A lone cysteine sits just inside the N terminus of the target, an MqsR family toxin from a type II toxin-antitoxin system of the Lactobacillaceae. It belongs to a short, flexible-looking stretch that leads into a helix bearing both polar and positively charged side chains. The binder is an antibody Fv, made of heavy chain (HC) and light chain (LC) variable domains.

The target sequence, which may be one domain of the protein, is: MSCASQSTIKRFLIDFKKSLANGNWEIVQRREEYARLSMTPSAAKIILMELTPDDYVSGPENDRDRVGEFLWKFHKDGVLENDLYIKLKLIEDHAKVISFHETIYD

The starting Fv is: VH: QVQLQQSGAELVKPGASVKISCKASGVTFTNNYMNWVKQRPGKGLEWIGQINPKNGKTNYNGKFKGKATLTADKSSSTAYMQLSSLSSEDSAVYFCARLNLDTDVDALDYWGQGTSVTVSS VL: DIQMTQTTSSLSASLGDRVTISCRASQDISYQLNWYQQKPDGTVKLLIYYADDLFSGVPSRFSGSGSGTDYSLTISNLEQEDIATYFCQQDLYYPLTFGGGTKLEIK

A model of the two together, with the target as the first chain:
């Protein structure tokens, strides 16, 4: 059970945001799930650039399907009346958005 | 200029509680984590925990759970640490120190002057 | 918990000397290593963060280096004001942990 410090989360976000700014990123979530938000990649990028360590939920966590890759999970409240569940990877300097959809409360 | 001003020295009896304060000035208080660090004479530094004044979120060193309680009052830009059930092992200097969430400095960039707590029978 | 070890608890050096203080982590901390200075009056200041980034206002004679588990603080051209105890600290995982400190004295 790893418990990343605020400094560690902050460093991850800095590095992730550098990759966003440099265009070295992609959204790998299924198109239909992403489209439910009626949100463009540019709008998603803006929201991702606004993530803070207080949005952190968990990570780094091993991706059981991709050895050596780590998942980072965030929850962003109040985005255009939505609460968002966000799951990210950073592989070297390449940023991946694995999940970006409304939080399902059940 | 960032300044963290801590409350004055405390002389307390075993079994009592003490609450020490750390008042921030010169920057916005709410976008940081305020950390607390213990230093016994001739000993190293021990991290106690941290609090985000904006939302009250805390992270504690497991060694200090039940001993230390962190709170904050953003209207006065003041963080607090209460130490309960004091014993001689709690005699130390206690520092507050800031982690700024808005900069690329990911360390404790400014420290208070320290508050000496002496537990005497 | 990640243990931070400074094996040298004290050292003496002359004005103008170059000194190096070592710090070892019990596991790879990926540059998440900070250095602090505590003056004899108890005042604590940040010197170096993220292994080798110099904090604002810190003289350039201070530098950090290292990777993985092994890190160092170097002070070149030692000055009287450098009398202090120096602590390393990891911020990769909770709990945050400090080295035991290295007290520097100047002859």
């Amino acid at each position: 059970m790893s418990c990343a410090s605020q400094s560690t989360i902050k460093r991850f976000l800095i590095d992730f945001k550098k990759s966003l700014a440099n265009g070295n990123w992609e959204i790998v979530q299924r198109r239909e799930e992403y489209a439910r938000l009626s949100m463009t990649p540019s709008a998603a990028k803006i929201i991702l650039m606004e993530l803070t360590p207080d949005d952190y939920v968990s990570g780094p966590e091993n991706d059981r399907d991709r050895v050596g890759e780590f998942l980072w999970k965030f929850h962003k409240d109040g985005v255009l009346e939505n609460d968002l569940y966000i799951k990210l990877k950073l592989i070297e300097d390449h940023a991946k958005v694995i999940s970006f959809h409304e939080t399902i409360y059940d | 200029q960032v300044q963290l001003q801590q409350s004055g020295a405390e002389l307390v009896k075993p079994g009592a509680s003490v609450k020490i304060s750390c008042k921030a000035s010169g920057v916005t208080f709410t976008n940081n984590y305020m950390n607390w660090v213990k230093q016994r004479p001739g000993k190293g530094l021990e991290w106690i925990g941290q609090i985000n004044p904006k939302n009250g979120k805390t992270n504690y060193n497991g060694k200090f759970k039940g001993k230390a309680t962190l709170t904050a009052d953003k209207s006065s830009s003041t963080a607090y640490m209460q130490l309960s059930s004091l014993s001689s092992e709690d005699s130390a200097v206690y520092f507050c120190a800031r982690l700024n969430l808005d900069t690329d400095v990911d360390a404790l960039d400014y420290w208070g002057q320290g508050t000496s707590v002496t537990v005497s029978s | 918990d990640i243990q931070m070890t400074q094996t040298t608890s004290s050292l003496s050096a002359s004005l103008g000397d170059r000194v190096t203080i070592s710090c070892r982590a019990s596991q790879d901390i990926s540059y998440q290593l900070n250095w602090y200075q505590q003056k004899p009056d108890g005042t604590v200041k940040l010197l170096i963060y993220y292994a080798d980034d110099l904090f604002s206002g810190v003289p350039s004679r201070f530098s950090g280096s290292g990777s993985g588990t092994d890190y160092s603080l170097t002070i070149s051209n030692l000055e009287q004001e450098d009398i202090a105890t120096y602590f390393c600290q990891q911020d990769l995982y909770y709990p945050l942990t400090f080295g035991g400190g290295t007290k520097l004295e100047i002859k």

Residues are numbered sequentially along each chain, not by an antibody scheme. All structures and outcomes here are computed predictions, and none is a laboratory measurement. Each design is built on, and compared with, the baseline, meaning the best design up to that point. The starting Fv, which cannot be placed on the target with confidence, is the first baseline.

The first design changes HC Asn52 to Tyr and HC Asp104 to Tyr, and it ranks lower. Aromatic rings replace small polar groups in CDR-H2 and CDR-H3, but the binding geometry is uncertain before and after, so contacts cannot explain the result.

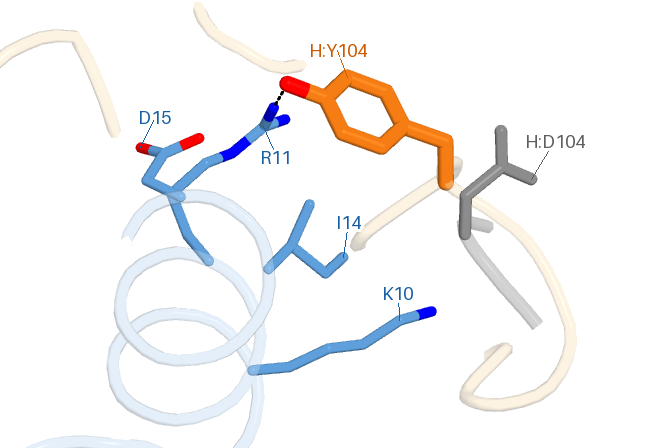
HC Asp104 to Tyr near target Lys10, Arg11, Ile14 and Asp15, with the old side chain gray, the new one orange and the target's residues blue. Only one of the repeated predictions is pictured each time, with dashes for its possible hydrogen bonds; the text counts only contacts that most of the models share.

With HC Tyr33 to Asn and LC Leu96 to Phe, the Fv is predicted to bind more weakly. CDR-H1 loses a ring while CDR-L3 gains one, and the complex remains unresolved.

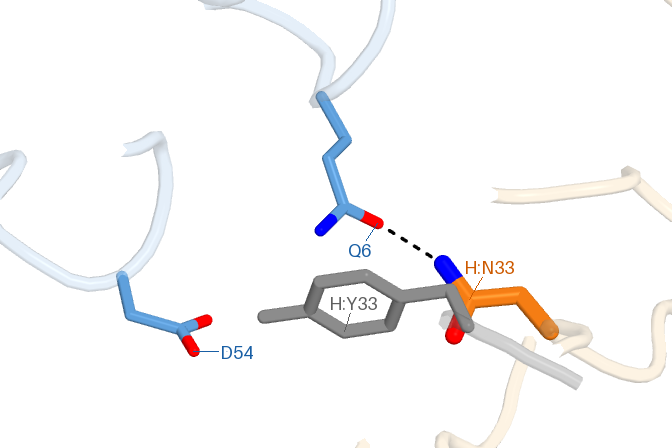
HC Tyr33 to Asn, with target Gln6 and Asp54.

Pairing HC Tyr33 to Phe with LC Asp52 to Lys gives a lower rank. One mutation removes a hydroxyl and the other reverses a charge in CDR-L2. No dependable placement emerges to tell their effects apart.

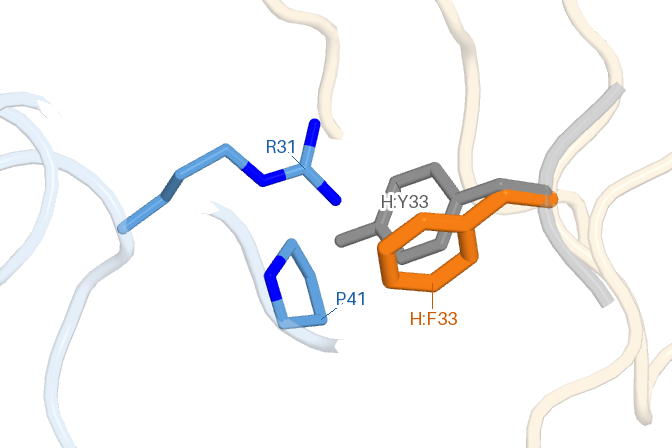
HC Tyr33 to Phe near target Arg31 and Pro41, with the old binder overlaid on the new pose.

LC Leu96 to Phe on its own ranks lower. The larger side chain is thus disfavored in the starting Fv even without a second mutation, although no reliable contacts show why.

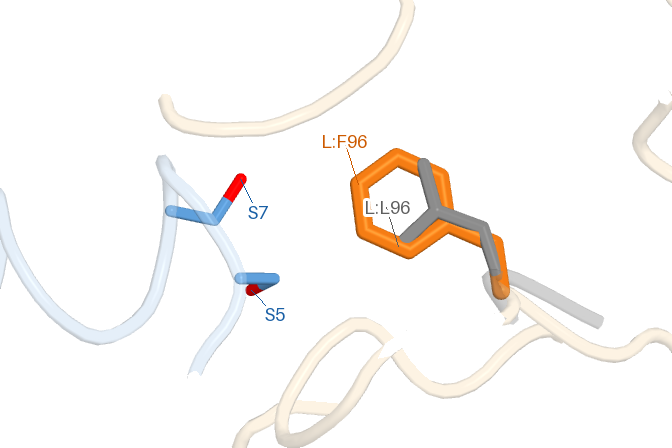
LC Leu96 to Phe, with target Ser5 and Ser7.

HC Tyr33 to Phe together with LC Tyr94 to Trp is predicted to bind more weakly, again without a settled orientation. Every design that replaces HC Tyr33 has fallen behind, but each carries another mutation that could be responsible.

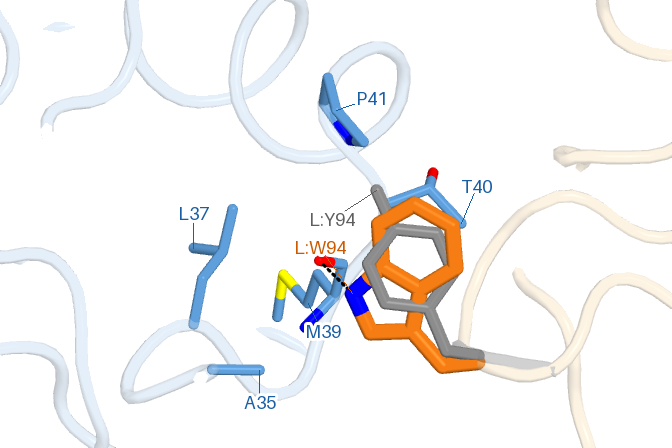
LC Tyr94 to Trp near target Ala35, Leu37, Met39, Thr40 and Pro41, with the old binder overlaid on the new pose.

Two mutations in CDR-L3, LC Asp91 to Asn and LC Tyr93 to Ala, lower the ranking. The loop gives up a negative charge and an aromatic surface, and the interface stays undefined.

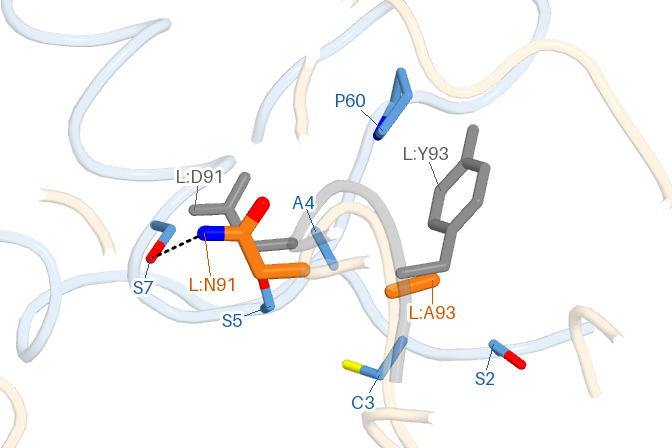
LC Asp91 to Asn and LC Tyr93 to Ala, with target Ser2, Cys3, Ala4, Ser5, Ser7 and Pro60.

Combining LC Gln32 to Ala with LC Asp91 to Asn also ranks lower. Alanine leaves this CDR-L1 position with no side-chain hydrogen bonding, but the arrangement is too uncertain to identify a lost interaction.

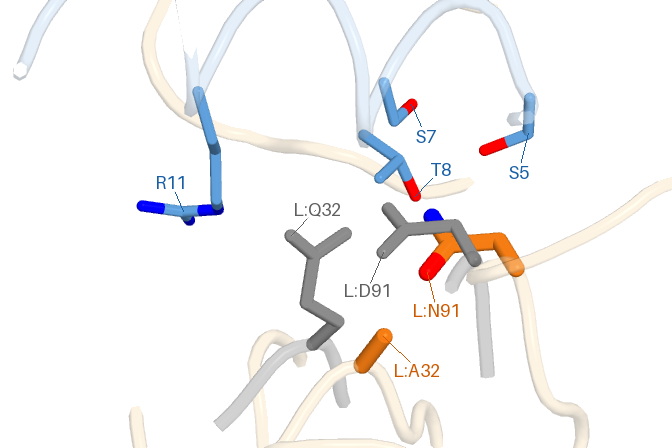
LC Asp91 to Asn and LC Gln32 to Ala, with target Ser5, Ser7, Thr8 and Arg11.

A design with LC Gln32 to Lys and LC Asp52 to Lys is predicted to bind more weakly. The light chain becomes markedly more positive, and the Fv still finds no well-defined seat on the target.

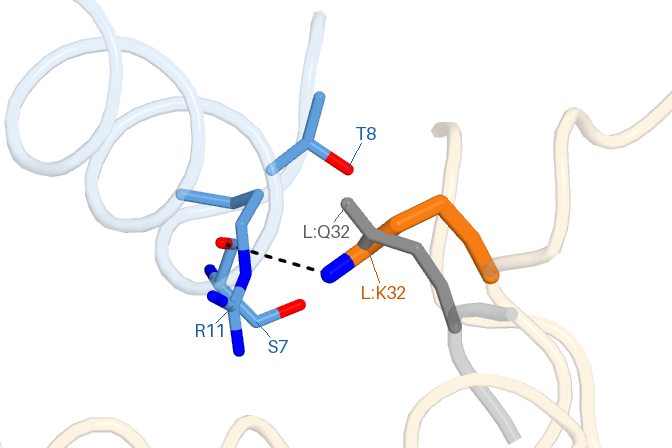
LC Gln32 to Lys, with target Ser7, Thr8 and Arg11.

LC Tyr50 to Ala with LC Tyr93 to His ranks lower. Aromatic surface shrinks in both CDR-L2 and CDR-L3, and there are no trustworthy contacts to account for the drop.

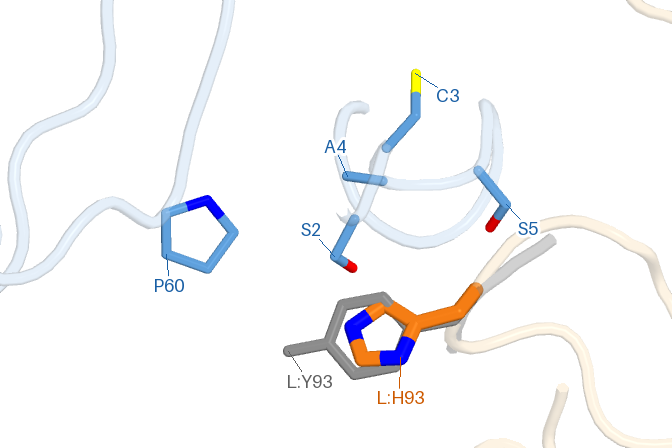
LC Tyr93 to His, with target Ser2, Cys3, Ala4, Ser5 and Pro60.

LC Gln32 to Lys alone is predicted to bind far more tightly and becomes the baseline. A defined complex now appears, in which the lysine hydrogen bonds to target Ser7 and lies against Ser7 and Thr8, near the start of the helix. Its long chain and terminal donor probably suit these small hydroxyl-bearing residues. Since the same lysine ranks lower when accompanied by LC Asp52 to Lys, that charge reversal appears to cancel the benefit.

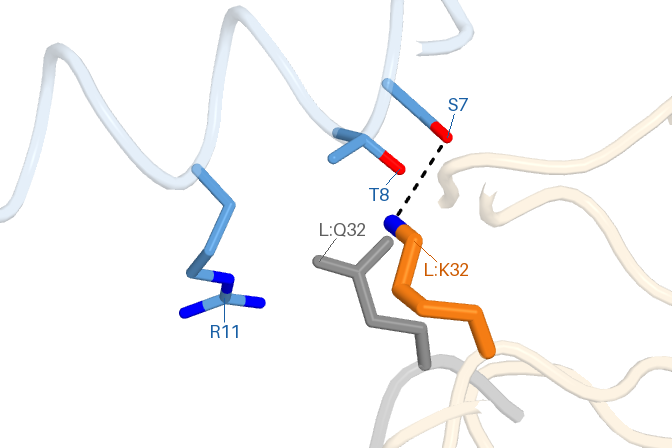
LC Gln32 to Lys, with target Ser7, Thr8 and Arg11.

Changing HC Leu101 to Gly and LC Leu92 to Gln sends the ranking far lower. In the baseline, HC Leu101 rests against target Lys10 and hydrogen bonds to it through the main chain, while the LC Leu92 backbone bonds to target Ser5 and Thr8. After the mutations, the complex is no longer reliably placed. The leucines may help hold their loops in shape, and glycine in particular adds flexibility, but either mutation could be the cause.

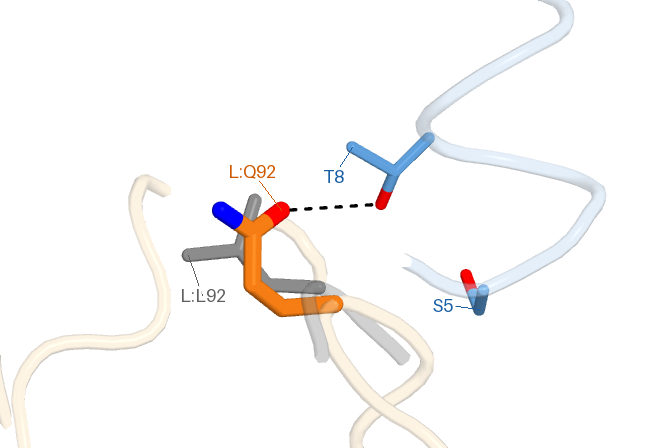
LC Leu92 to Gln, with target Ser5 and Thr8.

HC Gln50 to Tyr with LC Tyr94 to Asp ranks higher, and both mutations are carried forward. The glutamine in CDR-H2 only grazes target Gln6, whereas the tyrosine offers it a broad surface to lie against. LC Asp94 keeps the main-chain pairing with target Cys3, but gives up the old tyrosine's packing against Cys3 and Ser5 and its hydrogen bond to the Gln6 backbone.

The surroundings rearrange too. HC Asn35 takes over from HC Tyr33 in hydrogen bonding to target Gln6, and HC Tyr33 gains contact with target Pro53 and a bond to the Asp54 backbone. HC Lys57 loses its bond to that backbone, and HC Leu101 its bond to target Lys10. A better enclosure for Gln6 is a plausible source of the gain, though neither mutation is tested alone.

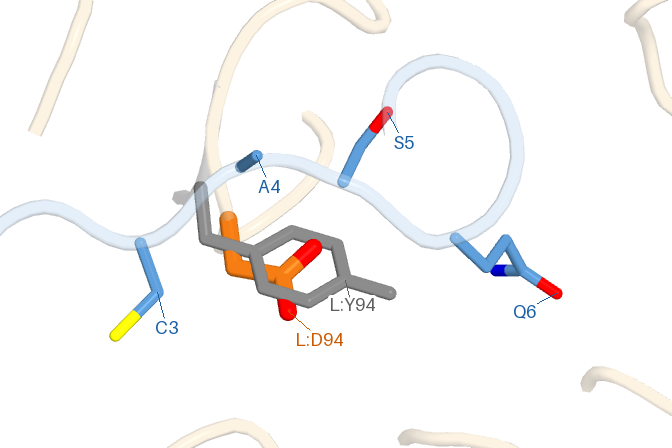
LC Tyr94 to Asp, with target Cys3, Ala4, Ser5 and Gln6.

The conservative mutation HC Leu101 to Ile is predicted to weaken binding. Leucine brushes target Lys10, Ile14 and Pro53, while isoleucine reaches only Lys10 and Ile14. The lost contact is faint and explains little, so branching next to the main chain may also suit CDR-H3 less well.

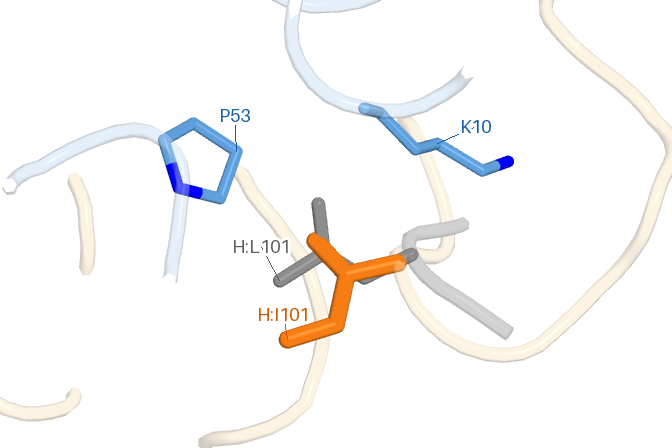
HC Leu101 to Ile, with target Lys10 and Pro53.

HC Asn55 to Tyr plus LC Asp53 to Thr ranks higher and forms the new baseline. The asparagine's hydrogen bond to target Asp54 gives way to a glancing contact from tyrosine, while nearby HC Lys57 recovers its bond to the Asp54 backbone. LC position 53 has no lasting contact with the target in either form. The restored bond may help, but the contacts do not clearly explain the improvement or assign it to one mutation.

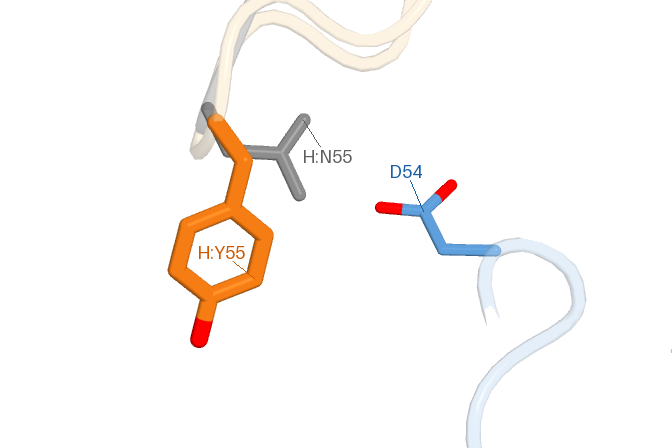
HC Asn55 to Tyr, with target Asp54.

With HC Asp104 to Val and LC Leu92 to Ile, predicted binding is weaker. The aspartate's salt bridge to target Arg11 is replaced by a hydrogen bond from the valine's main chain, and HC Asp106 gains contact with target Ser7. LC Ile92 preserves the backbone bonds to target Ser5 and Thr8. The lost charge pair is the likelier cause, although an effect of the isoleucine cannot be excluded.

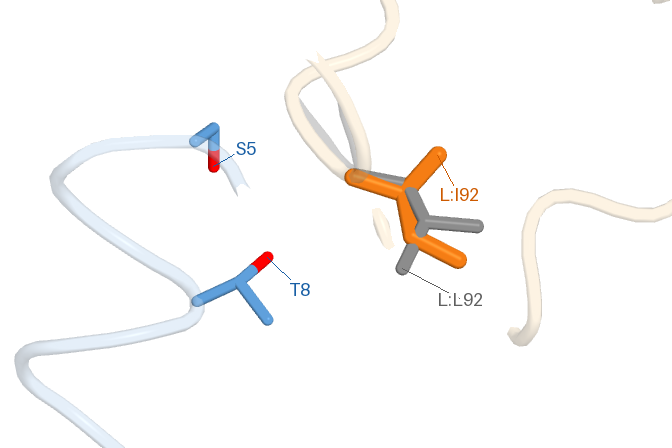
LC Leu92 to Ile, with target Ser5 and Thr8.

Lengthening HC Asp106 to Glu lowers the ranking. Aspartate forms salt bridges with both target Lys10 and Arg11, whereas glutamate stays against Arg11 and pairs with it alone. The charge is unchanged, which suggests that the shorter side chain holds its carboxylate where both basic residues can share it.

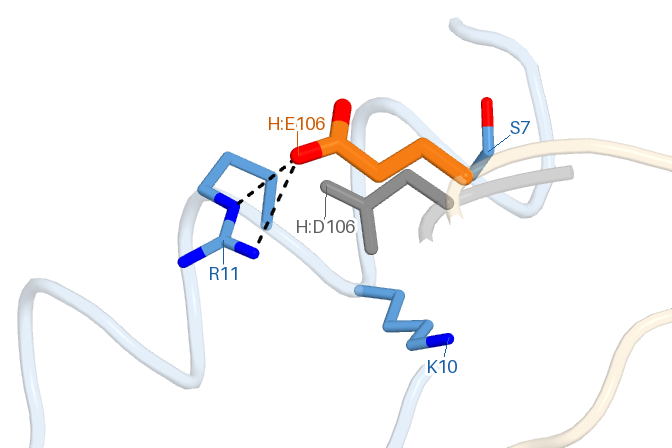
HC Asp106 to Glu, with target Ser7, Lys10 and Arg11.

HC Asn35 to Thr with HC Asp104 to Trp is predicted to bind far more weakly. Threonine does not keep the asparagine's hydrogen bond to target Gln6, and tryptophan lies against target Arg11 and Ile14 at the expense of the salt bridge. HC Tyr33 loses its contacts with target Pro53 and the Asp54 backbone, and HC Leu99 leaves Gln6. HC Leu101 gains packing against target Ser7 and Lys10 and a main-chain bond to Lys10. These additions apparently cannot replace the polar anchors, though the share of each mutation is unknown.

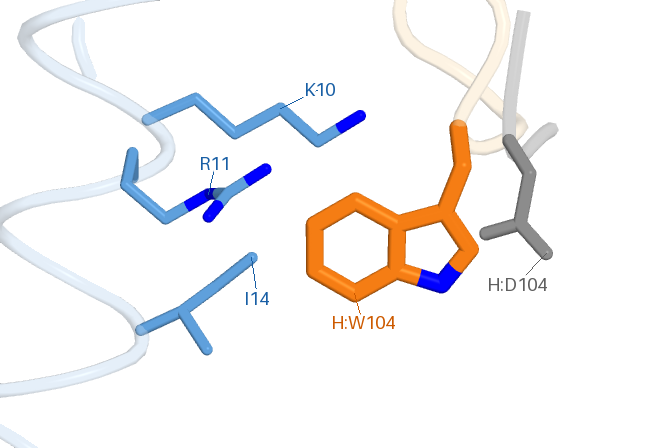
HC Asp104 to Trp near target Lys10, Arg11 and Ile14, with the old binder overlaid on the new pose.

The best design overall carries LC Gln32 to Lys, HC Gln50 to Tyr, LC Tyr94 to Asp, HC Asn55 to Tyr and LC Asp53 to Thr. It ranks far higher than the starting Fv, and its interface is predicted with confidence.

Its sequence is: VH: QVQLQQSGAELVKPGASVKISCKASGVTFTNNYMNWVKQRPGKGLEWIGYINPKYGKTNYNGKFKGKATLTADKSSSTAYMQLSSLSSEDSAVYFCARLNLDTDVDALDYWGQGTSVTVSS VL: DIQMTQTTSSLSASLGDRVTISCRASQDISYKLNWYQQKPDGTVKLLIYYADTLFSGVPSRFSGSGSGTDYSLTISNLEQEDIATYFCQQDLYDPLTFGGGTKLEIK

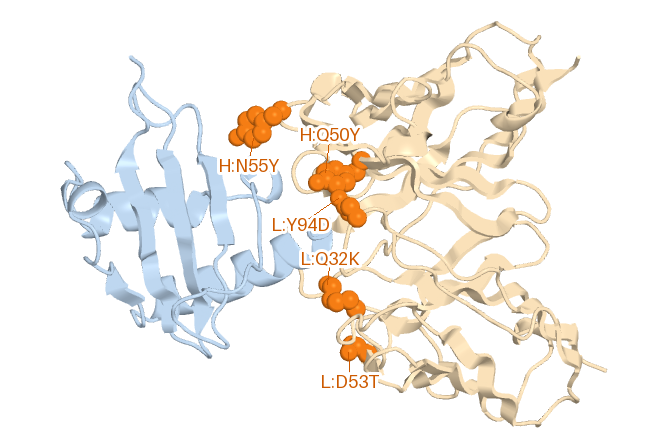
The whole final complex, with the target pale blue, the binder pale orange and the side chains that differ from the start as orange spheres.

The predictions favor a binder that follows the target's N-terminal segment into the helix. CDR-L3 holds that segment largely through its main chain, with LC Asp94 pairing with target Cys3, LC Leu92 bonding to Ser5 and Thr8, and LC Asp91 to Ser5, Ser7 and Thr8. The ring of LC Tyr93 covers target Ser2 to Ala4. Beside target Ser7 and Thr8, the long donor side chain of LC Lys32 gives the only gain traced to a single mutation.

Target Gln6 is best served by an amide partner, HC Asn35, within walls formed by HC Tyr33, Tyr50 and Leu99. Target Lys10 and Arg11 favor acidic partners, with aspartate at HC 104 and specifically the shorter acid at HC 106, while the main chain of HC Asn100, Thr103 and Val105 accepts hydrogen bonds from Lys10. At the neighboring patch, target Pro53 meets the nonpolar surfaces of HC Tyr33 and Leu101, and target Asp54 takes hydrogen bonds from HC Tyr33, Asn52 and Lys57.

The predictions disfavor glutamate at HC 106, isoleucine at HC 101, lysine at LC 52 and, at least in the starting Fv, phenylalanine at LC 96. On the less direct evidence of paired mutations, they also argue against trading HC Asp104 for a hydrophobic residue, shortening HC Asn35, or giving up the leucines at HC 101 and LC 92.